User: The target is the cyclic pyranopterin monophosphate synthase-like protein of Schistocerca americana.

Target sequence: MVNVGSKLVTERTATARAKVFVGPELMKHIRENCLKVLSVARLAGIVGSKQTSSLIPLCHNISLSSVAVDIELDSALNCVIITGTAKCRGQMGMEMEALAAVSVSALTVYDMCKAVALNLMAVVMS

Starting minibinder: NKKKEKKKVTEPIEIELEFKNGKKQKFPFILELETEDVTEEEMRELLEKMKAILEKIAEFLAKLSQ

A model of the two together, with the target as the first chain:
Amino acid sequence: MVNVGSKLVTERTATARAKVFVGPELMKHIRENCLKVLSVARLAGIVGSKQTSSLIPLCHNISLSSVAVDIELDSALNCVIITGTAKCRGQMGMEMEALAAVSVSALTVYDMCKAVALNLMAVVMS
Amino acid sequence: NKKKEKKKVTEPIEIELEFKNGKKQKFPFILELETEDVTEEEMRELLEKMKAILEKIAEFLAKLSQ
């Protein structure tokens, strides 16, 4: 007998990536503040994925899904590579959760780096 | 014979933020999705939905940075 009357669900995974091209000045700043920038961006991506999923109809009942965010720096291309992996049991919407995680992380990298850009603009404008 | 072939879709995203000094800056990044058991068209719809959400989040972040 196959247990078809219960939630016999296989685990699915989705991987999303955000490739953020920041240029050499921002890359230098990110590398000099690496622990802070990457830690904040990773956490913001994870939290943002959970908040975003509550607003997307396809993400019903995915609060128990797991999301992992990993961030790598490619100094040769001046690129921040953010990889988000979401796992859940057969539910639609984990793709959006992975996308939200890396996207919020990417915006957080830019948001944290605007202090450098704002400092540069303040100097120029002064 | 690939029983679970993952499909990959990539979309360039460009978000524009306005800073306190009135300067607008564009934040380009490439968003990629790799998953299984969905069509390429469904994946593109997810990317378009995420792009729209990101534009709203970016507007909110810009207001907080004023």

All structures and outcomes here are computed predictions, and none has been confirmed by experiment.

With the starting binder as the reference, what does p.Lys23Val/p.Glu32Lys/p.Leu46Tyr/p.Leu54Val do?

Model: This mutant is predicted to impair binding. Binder Glu32 forms a salt bridge with target Arg17; lysine keeps the backbone hydrogen bond but brings two positive charges together. Val54 loses leucine's packing against target Ser103, Val23 loses a faint contact, and Tyr46 keeps the same partners. Repulsion is a plausible cause, though no edit is isolated.

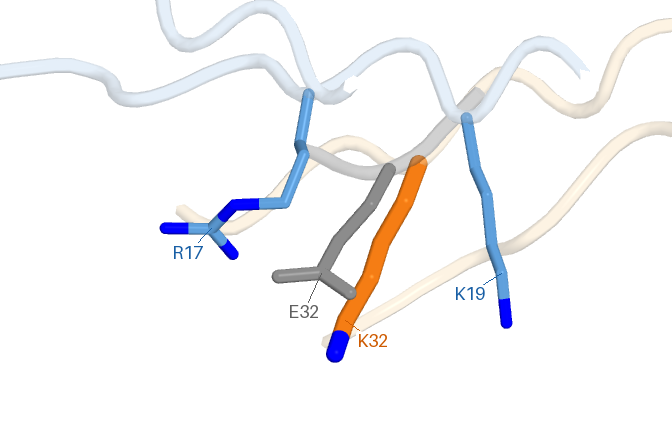
The p.Glu32Lys edit beside target Arg17 and Lys19, with the old side chain gray, the new one orange and target residues blue. In every panel, a dashed line is a polar contact in that particular model; only those that persist from model to model count as bonds in the text.

User: What about p.Phe29Tyr/p.Leu46Ala/p.Met50Lys/p.Ile53Val?

Model: Predicted affinity decreases sharply, and the binder cannot be placed reliably. In the reference, binder Met50 lies against target Met96, Leu99, Ala100 and Ser103. A charge on that mostly nonpolar patch is probably costly, and smaller side chains at binder positions 46 and 53 may loosen the helix's packing further.

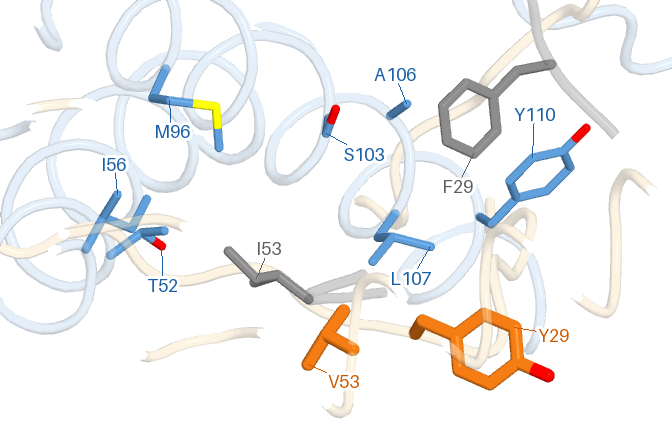
The p.Phe29Tyr/p.Ile53Val edits laid onto the reference pose, near target Thr52, Ile56, Ser103 and Ala106.

User: And p.Pro28Tyr/p.Glu32Gln/p.Ile53Val/p.Ala58Leu?

Model: It is inferior by the score. Neutral Gln32 replaces the salt bridge to target Arg17 with a hydrogen bond, which may explain the decline. Binder Val53 shifts from target Thr52 toward Leu55. New packing, of Tyr28 on target Phe21 and Leu58 on target Leu107, brings no net gain.

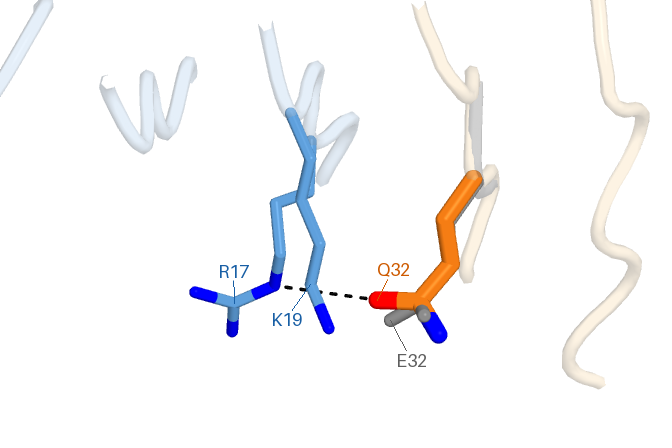
The p.Glu32Gln edit with target Arg17 and Lys19.

User: How does p.Leu31Glu/p.Leu46Phe fare?

Model: It is predicted to diminish binding greatly, leaving no dependable model of the complex. Binder Leu31 normally rests on target Ala18 and Leu99, nonpolar neighbors ill suited to a carboxylate. The rigid Phe46 ring might also fit poorly against target Glu95 and Met96.

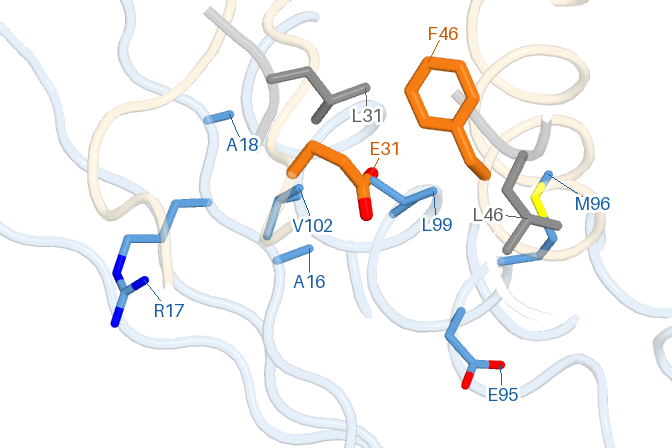
The p.Leu31Glu/p.Leu46Phe edits laid onto the reference pose, near target Ala18, Glu95, Met96 and Leu99.

User: What happens with p.Leu33Asn/p.Thr35Ser?

Model: This pair is far inferior by the score, and its placement is uncertain. In the reference, Leu33 packs against target Glu95 and Leu99, while Thr35 touches target Ala14 and hydrogen-bonds to Glu95. Both edits remove nonpolar surface from the binder strand, but their shares of the loss cannot be separated.

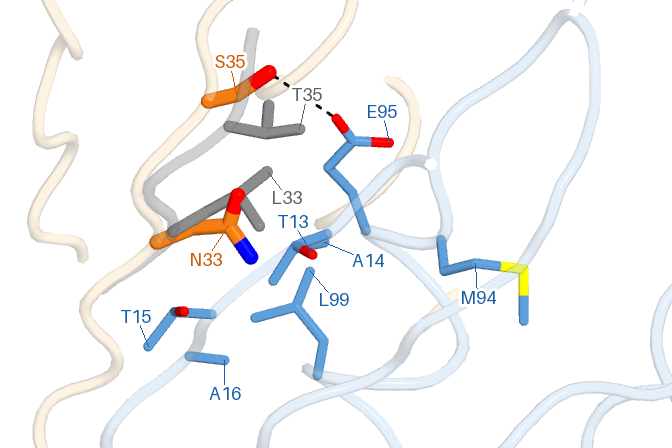
The p.Leu33Asn/p.Thr35Ser edits near target Ala14, Glu95 and Leu99.

User: And p.Leu33Phe/p.Glu34Gly?

Model: Predicted affinity decreases steeply, with no trustworthy bound arrangement. Binder Glu34 ordinarily pairs its backbone with that of target Thr15. Flexible glycine may weaken this strand pairing, while phenylalanine may crowd the spot beside target Glu95 and Leu99.

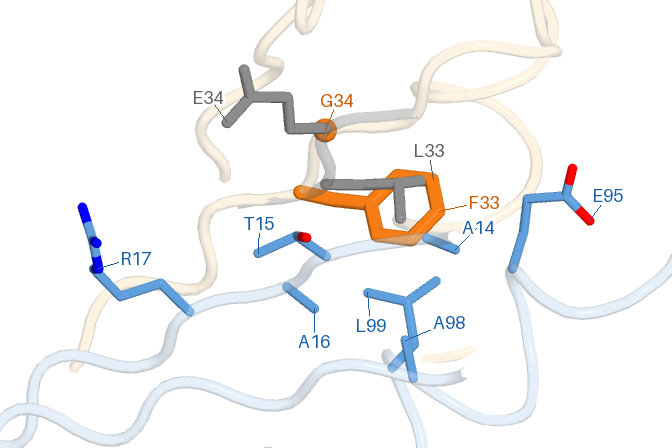
The p.Leu33Phe/p.Glu34Gly edits near target Thr15, Glu95 and Leu99.

User: What does p.Gln25Met/p.Leu54Trp do?

Model: It is predicted to impair binding. Met25 gains packing on target Met121, and Trp54 keeps leucine's contacts with target Ser103 and Leu107 while adding a hydrogen bond to the serine. Binder Glu32 stops packing against target Arg17, but otherwise the contacts do little to explain the result.

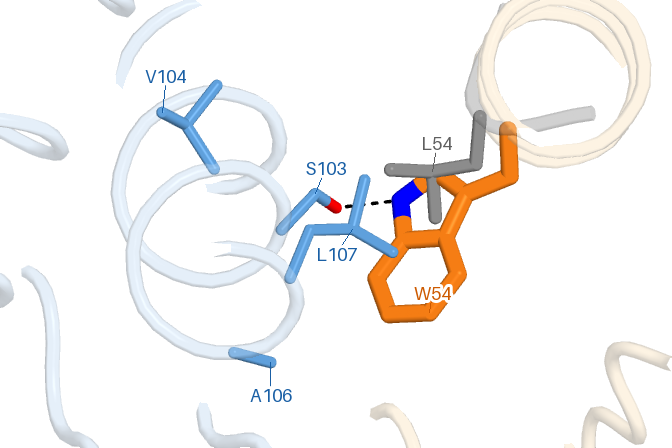
The p.Leu54Trp edit beside target Ser103 and Leu107.

User: How about p.Glu18Thr/p.Leu46Met?

Model: This mutant is predicted to improve binding and becomes the reference, so both edits carry forward. Met46 lies against target Glu95 and Met96, as leucine does, and binder Phe29 gains contact with target Ala18. Binder position 18 has no stable target contact before or after. Flexible methionine may fit its site better, or threonine may stabilize the binder's first strand; the contacts do not settle which.

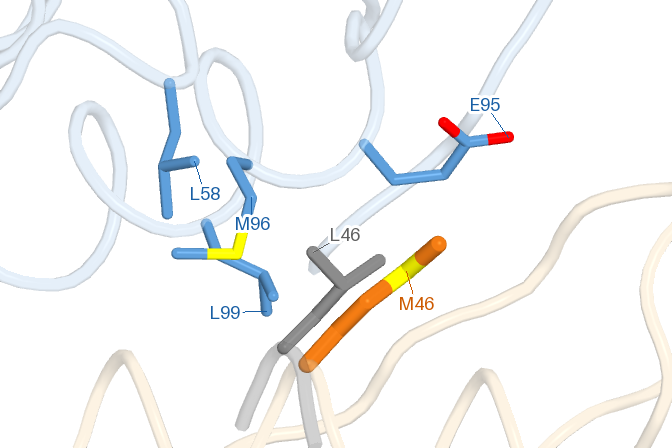
The p.Leu46Met edit near target Glu95, Met96 and Leu99.

User: What of p.Phe29Ala/p.Ile30Leu/p.Glu36Ile/p.Leu61Ile?

Model: It is far inferior by the score and yields no reliable pose. Alanine removes the Phe29 ring that covers target Ala18, Val20 and Ala106, a likely source of the loss. Leucine also favors strands less than Ile30, whose backbone pairs with target Lys19. The other edits alter a light contact near target Arg12 and packing on target Leu118.

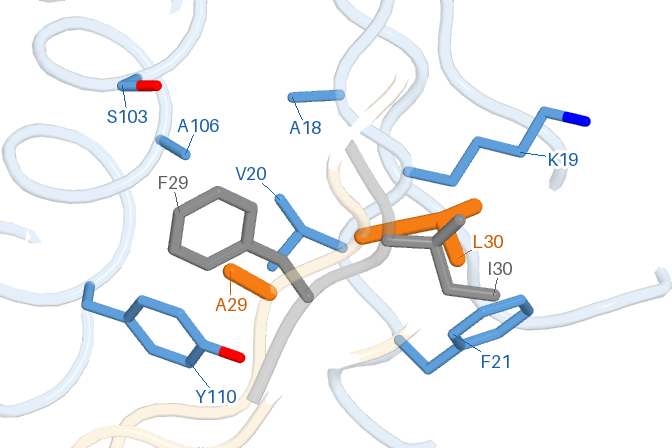
The p.Phe29Ala/p.Ile30Leu edits laid onto the reference pose, near target Ala18, Lys19, Val20 and Ala106.

User: And p.Phe27Ser/p.Glu34Ala/p.Glu36Ile/p.Met50Val?

Model: Together they are predicted to diminish binding greatly, and the binder shifts position. Ser27 gives up the ring's packing on target Tyr110 and Lys114, and the shorter Val50 no longer reaches target Ala100. Those losses seem to outweigh the new packing of Ile36 on target Thr15, Ala16 and Glu95. Binder Ala34 retains its backbone bond.

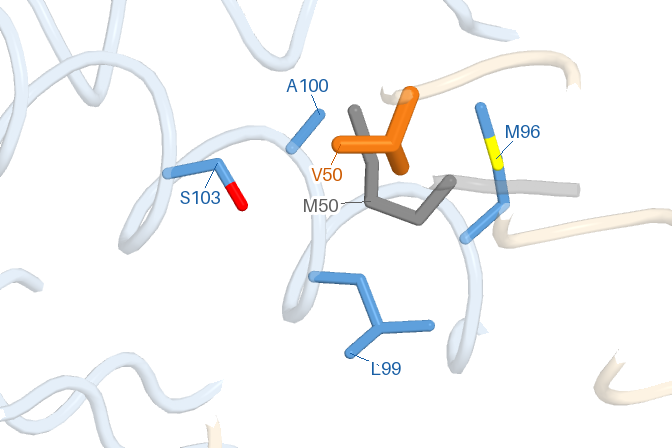
The p.Met50Val edit with target Met96, Leu99, Ala100 and Ser103.

User: What happens with p.Phe29Leu/p.Met46Lys?

Model: Predicted affinity decreases. Leu29 only grazes target Lys19, abandoning the nonpolar patch that phenylalanine covers, and binder Leu31 moves from target Leu99 to Ala18. Lys46 still meets target Glu95 and Met96. The missing ring is the most visible loss, though lysine may contribute.

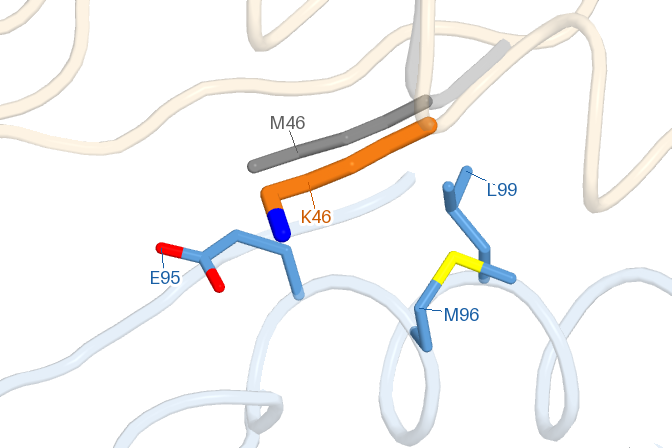
The p.Met46Lys edit beside target Glu95, Met96 and Leu99.

User: And p.Met46Lys/p.Leu54Ile?

Model: This too is inferior by the score. Lys46 retains methionine's partners, and Ile54 touches target Leu107 as well as Ser103, so lost contacts do not explain it. Both Lys46 mutants fall behind, suggesting that a charge suits the surface of target Met96 poorly, even with Glu95 adjacent.

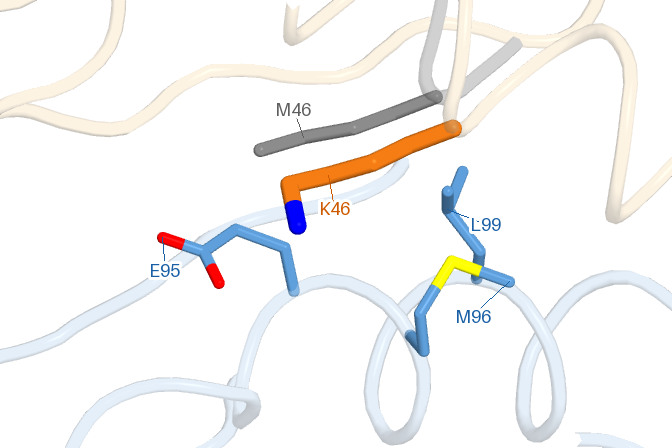
The p.Met46Lys edit in this mutant, with target Glu95, Met96 and Leu99.

User: How does p.Phe27Glu/p.Ile30Val/p.Glu32Gln/p.Glu34Asp compare?

Model: It is predicted to impair binding severely, and the model cannot settle on a pose. Glu27 replaces a ring that rests on target Tyr110 and Lys114, while Gln32 cannot form the reference's salt bridges to target Arg17 and Lys19. Aspartate, a poor strand former, may also disturb pairing with target Thr15.

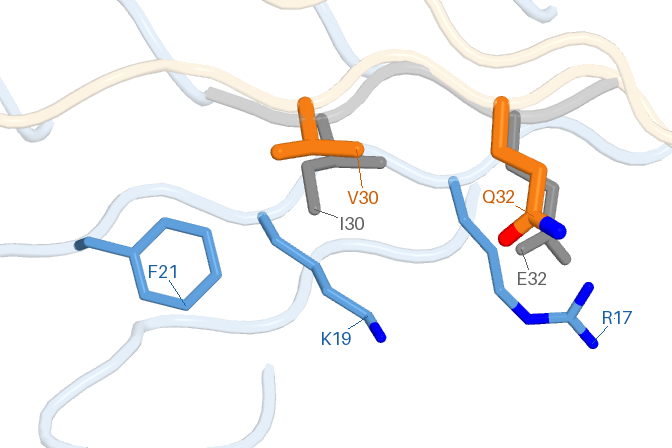
The p.Ile30Val/p.Glu32Gln edits near target Arg17, Lys19 and Phe21.

User: What about p.Leu17Ile/p.Gln25Asp/p.Pro28Ala/p.Leu61Asn?

Model: The set is predicted to boost binding, and all four edits enter the new reference. Ile17 and Asp25 both gain packing on target Tyr110, and Asp25 hydrogen-bonds to it, while Ala28 loses proline's backbone bond to that tyrosine. Asn61 exchanges packing on target Leu118 for a hydrogen bond to target Asp111. Binder Phe27 also gains target Ala106 and Leu107, and binder Ala58 reaches that leucine. A closer fit along this target helix is the likely benefit, but no single edit can be credited.

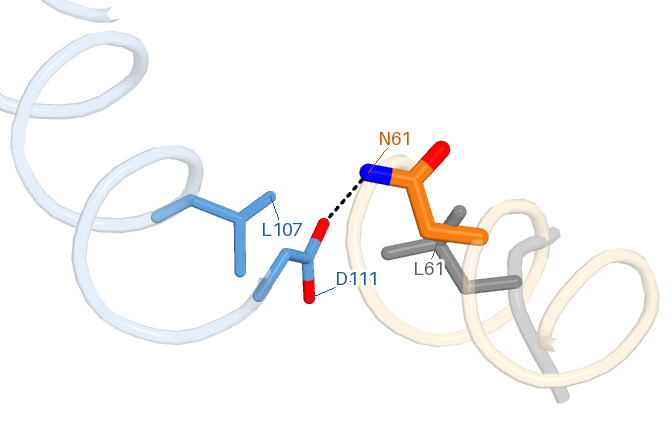
The p.Leu61Asn edit near target Leu107 and Asp111, with the old binder laid onto the new pose.

User: What does p.Glu32Arg/p.Glu34Gly do?

Model: Predicted affinity decreases markedly. The backbone bonds to target Arg17 and Thr15 survive, but Arg32 sets a like charge beside Arg17 in place of the salt bridge. The binder moves, and its Ile17 and Phe19 lose target Tyr110 and Lys114, respectively. Repulsion and a more flexible strand could both contribute.

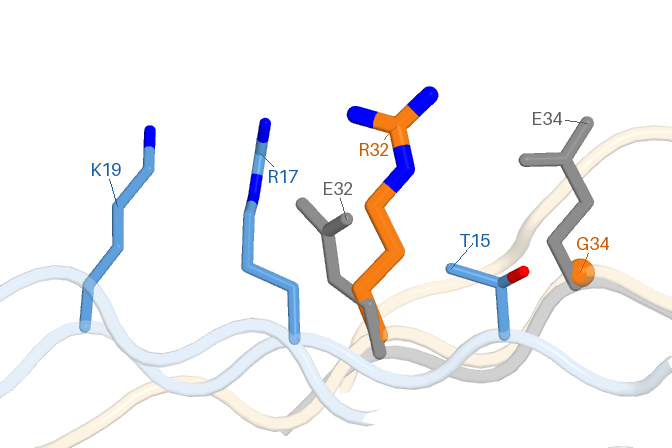
The p.Glu32Arg/p.Glu34Gly edits with target Thr15, Arg17 and Lys19.

User: And p.Lys26Arg/p.Phe29Tyr/p.Leu33Gly/p.Ser65Ala?

Model: Predicted affinity is essentially unchanged, and the reference stays. Tyr29 preserves the ring's packing and adds a hydrogen bond to target Ser103, while binder Glu34 gains a salt bridge to target Arg17. Conversely, Gly33 loses leucine's packing and Ala65 loses a hydrogen bond to target Lys114. Binder Arg26 remains peripheral. Gains and losses may cancel. In this setting, at least, the binder tolerates Tyr29 and the removal of Leu33, which cautions against blaming those positions alone for earlier declines.

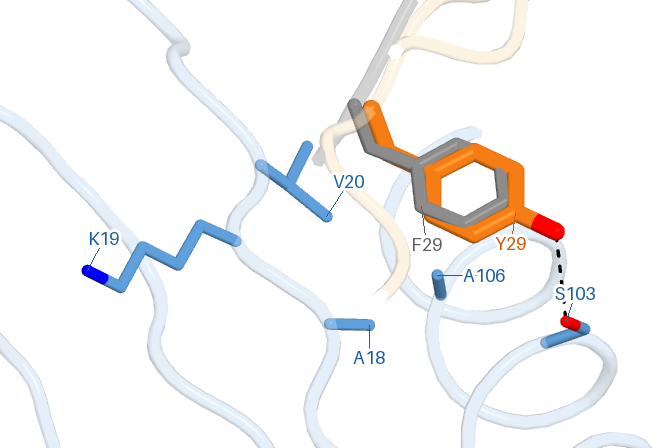
The p.Phe29Tyr edit among target Ala18, Val20, Ser103 and Ala106.

User: How about p.Ile17Tyr/p.Val38His/p.Met46Ala/p.Asn61Trp?

Model: By the score it is greatly inferior. Tyr17 merely brushes target Tyr110, Ala46 is too short to maintain packing on target Glu95 and Met96, and Trp61 trades the bond to target Asp111 for contact with Leu107. His38 gains a hydrogen bond to target Glu95, apparently too little to compensate.

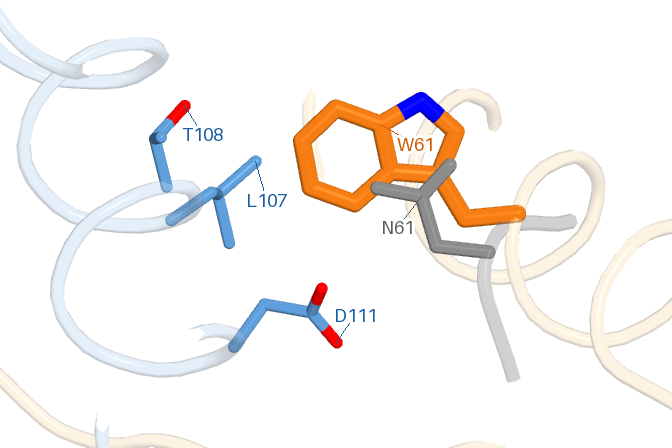
The p.Asn61Trp edit near target Leu107, Thr108 and Asp111.

User: What happens with p.Phe27Leu/p.Glu34Lys?

Model: It is predicted to diminish binding. Leu27 keeps target Leu107 and Tyr110 but loses Ala106, suggesting that the larger ring fills this site better. Lys34 retains the backbone bond to target Thr15, so its effect is unclear. Binder Lys49 also loses contact with target Met96.

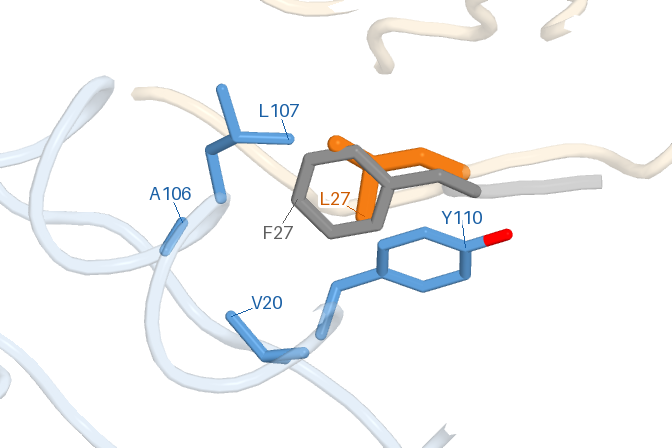
The p.Phe27Leu edit with target Val20, Ala106, Leu107 and Tyr110.

User: Which design is best overall?

Model: It is the current reference, p.Leu17Ile/p.Glu18Thr/p.Gln25Asp/p.Pro28Ala/p.Leu46Met/p.Leu61Asn, which is far superior to the start by the score and has a confidently predicted interface.

Final sequence: NKKKEKKKVTEPIEIEITFKNGKKDKFAFILELETEDVTEEEMREMLEKMKAILEKIAEFNAKLSQ

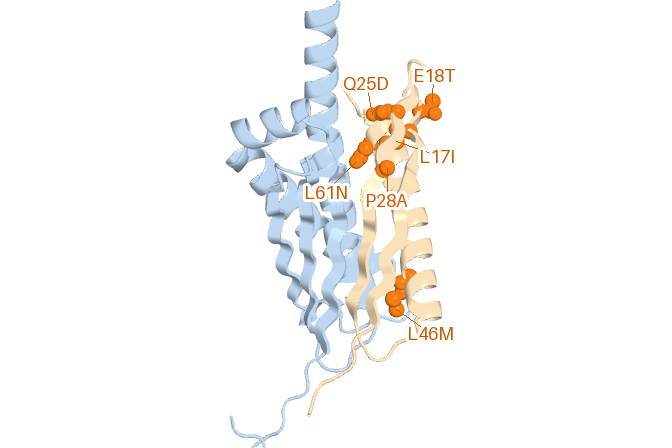
The whole final complex, with the target pale blue, the binder pale orange and side chains that differ from the start as orange spheres.

User: What does this target want from a binder?

Model: The predictions favor a binder strand whose positions 30, 32 and 34 pair through the backbone with target Lys19, Arg17 and Thr15. Glutamate at binder position 32 complements target Arg17. Aromatic rings are preferred at binder positions 27 and 29, covering target Ala18, Val20, Ala106, Leu107 and Tyr110, with binder Leu31 against target Leu99.

On the binder helix, they favor methionines at 46 and 50 around target Met96, and leucine at 54 against target Ser103 and Leu107. Beside this nonpolar core, the favored combination has binder Ile17 and Asp25 meeting target Tyr110, and binder Asn61 hydrogen-bonding to target Asp111.

Because every mutant combines edits, these preferences are inferences. In the binder, the predictions argue against neutral or positive residues at 32, charges at 27, 31, 46 or 50, glycine at 34, and smaller side chains at 27, 29, 46 or 50.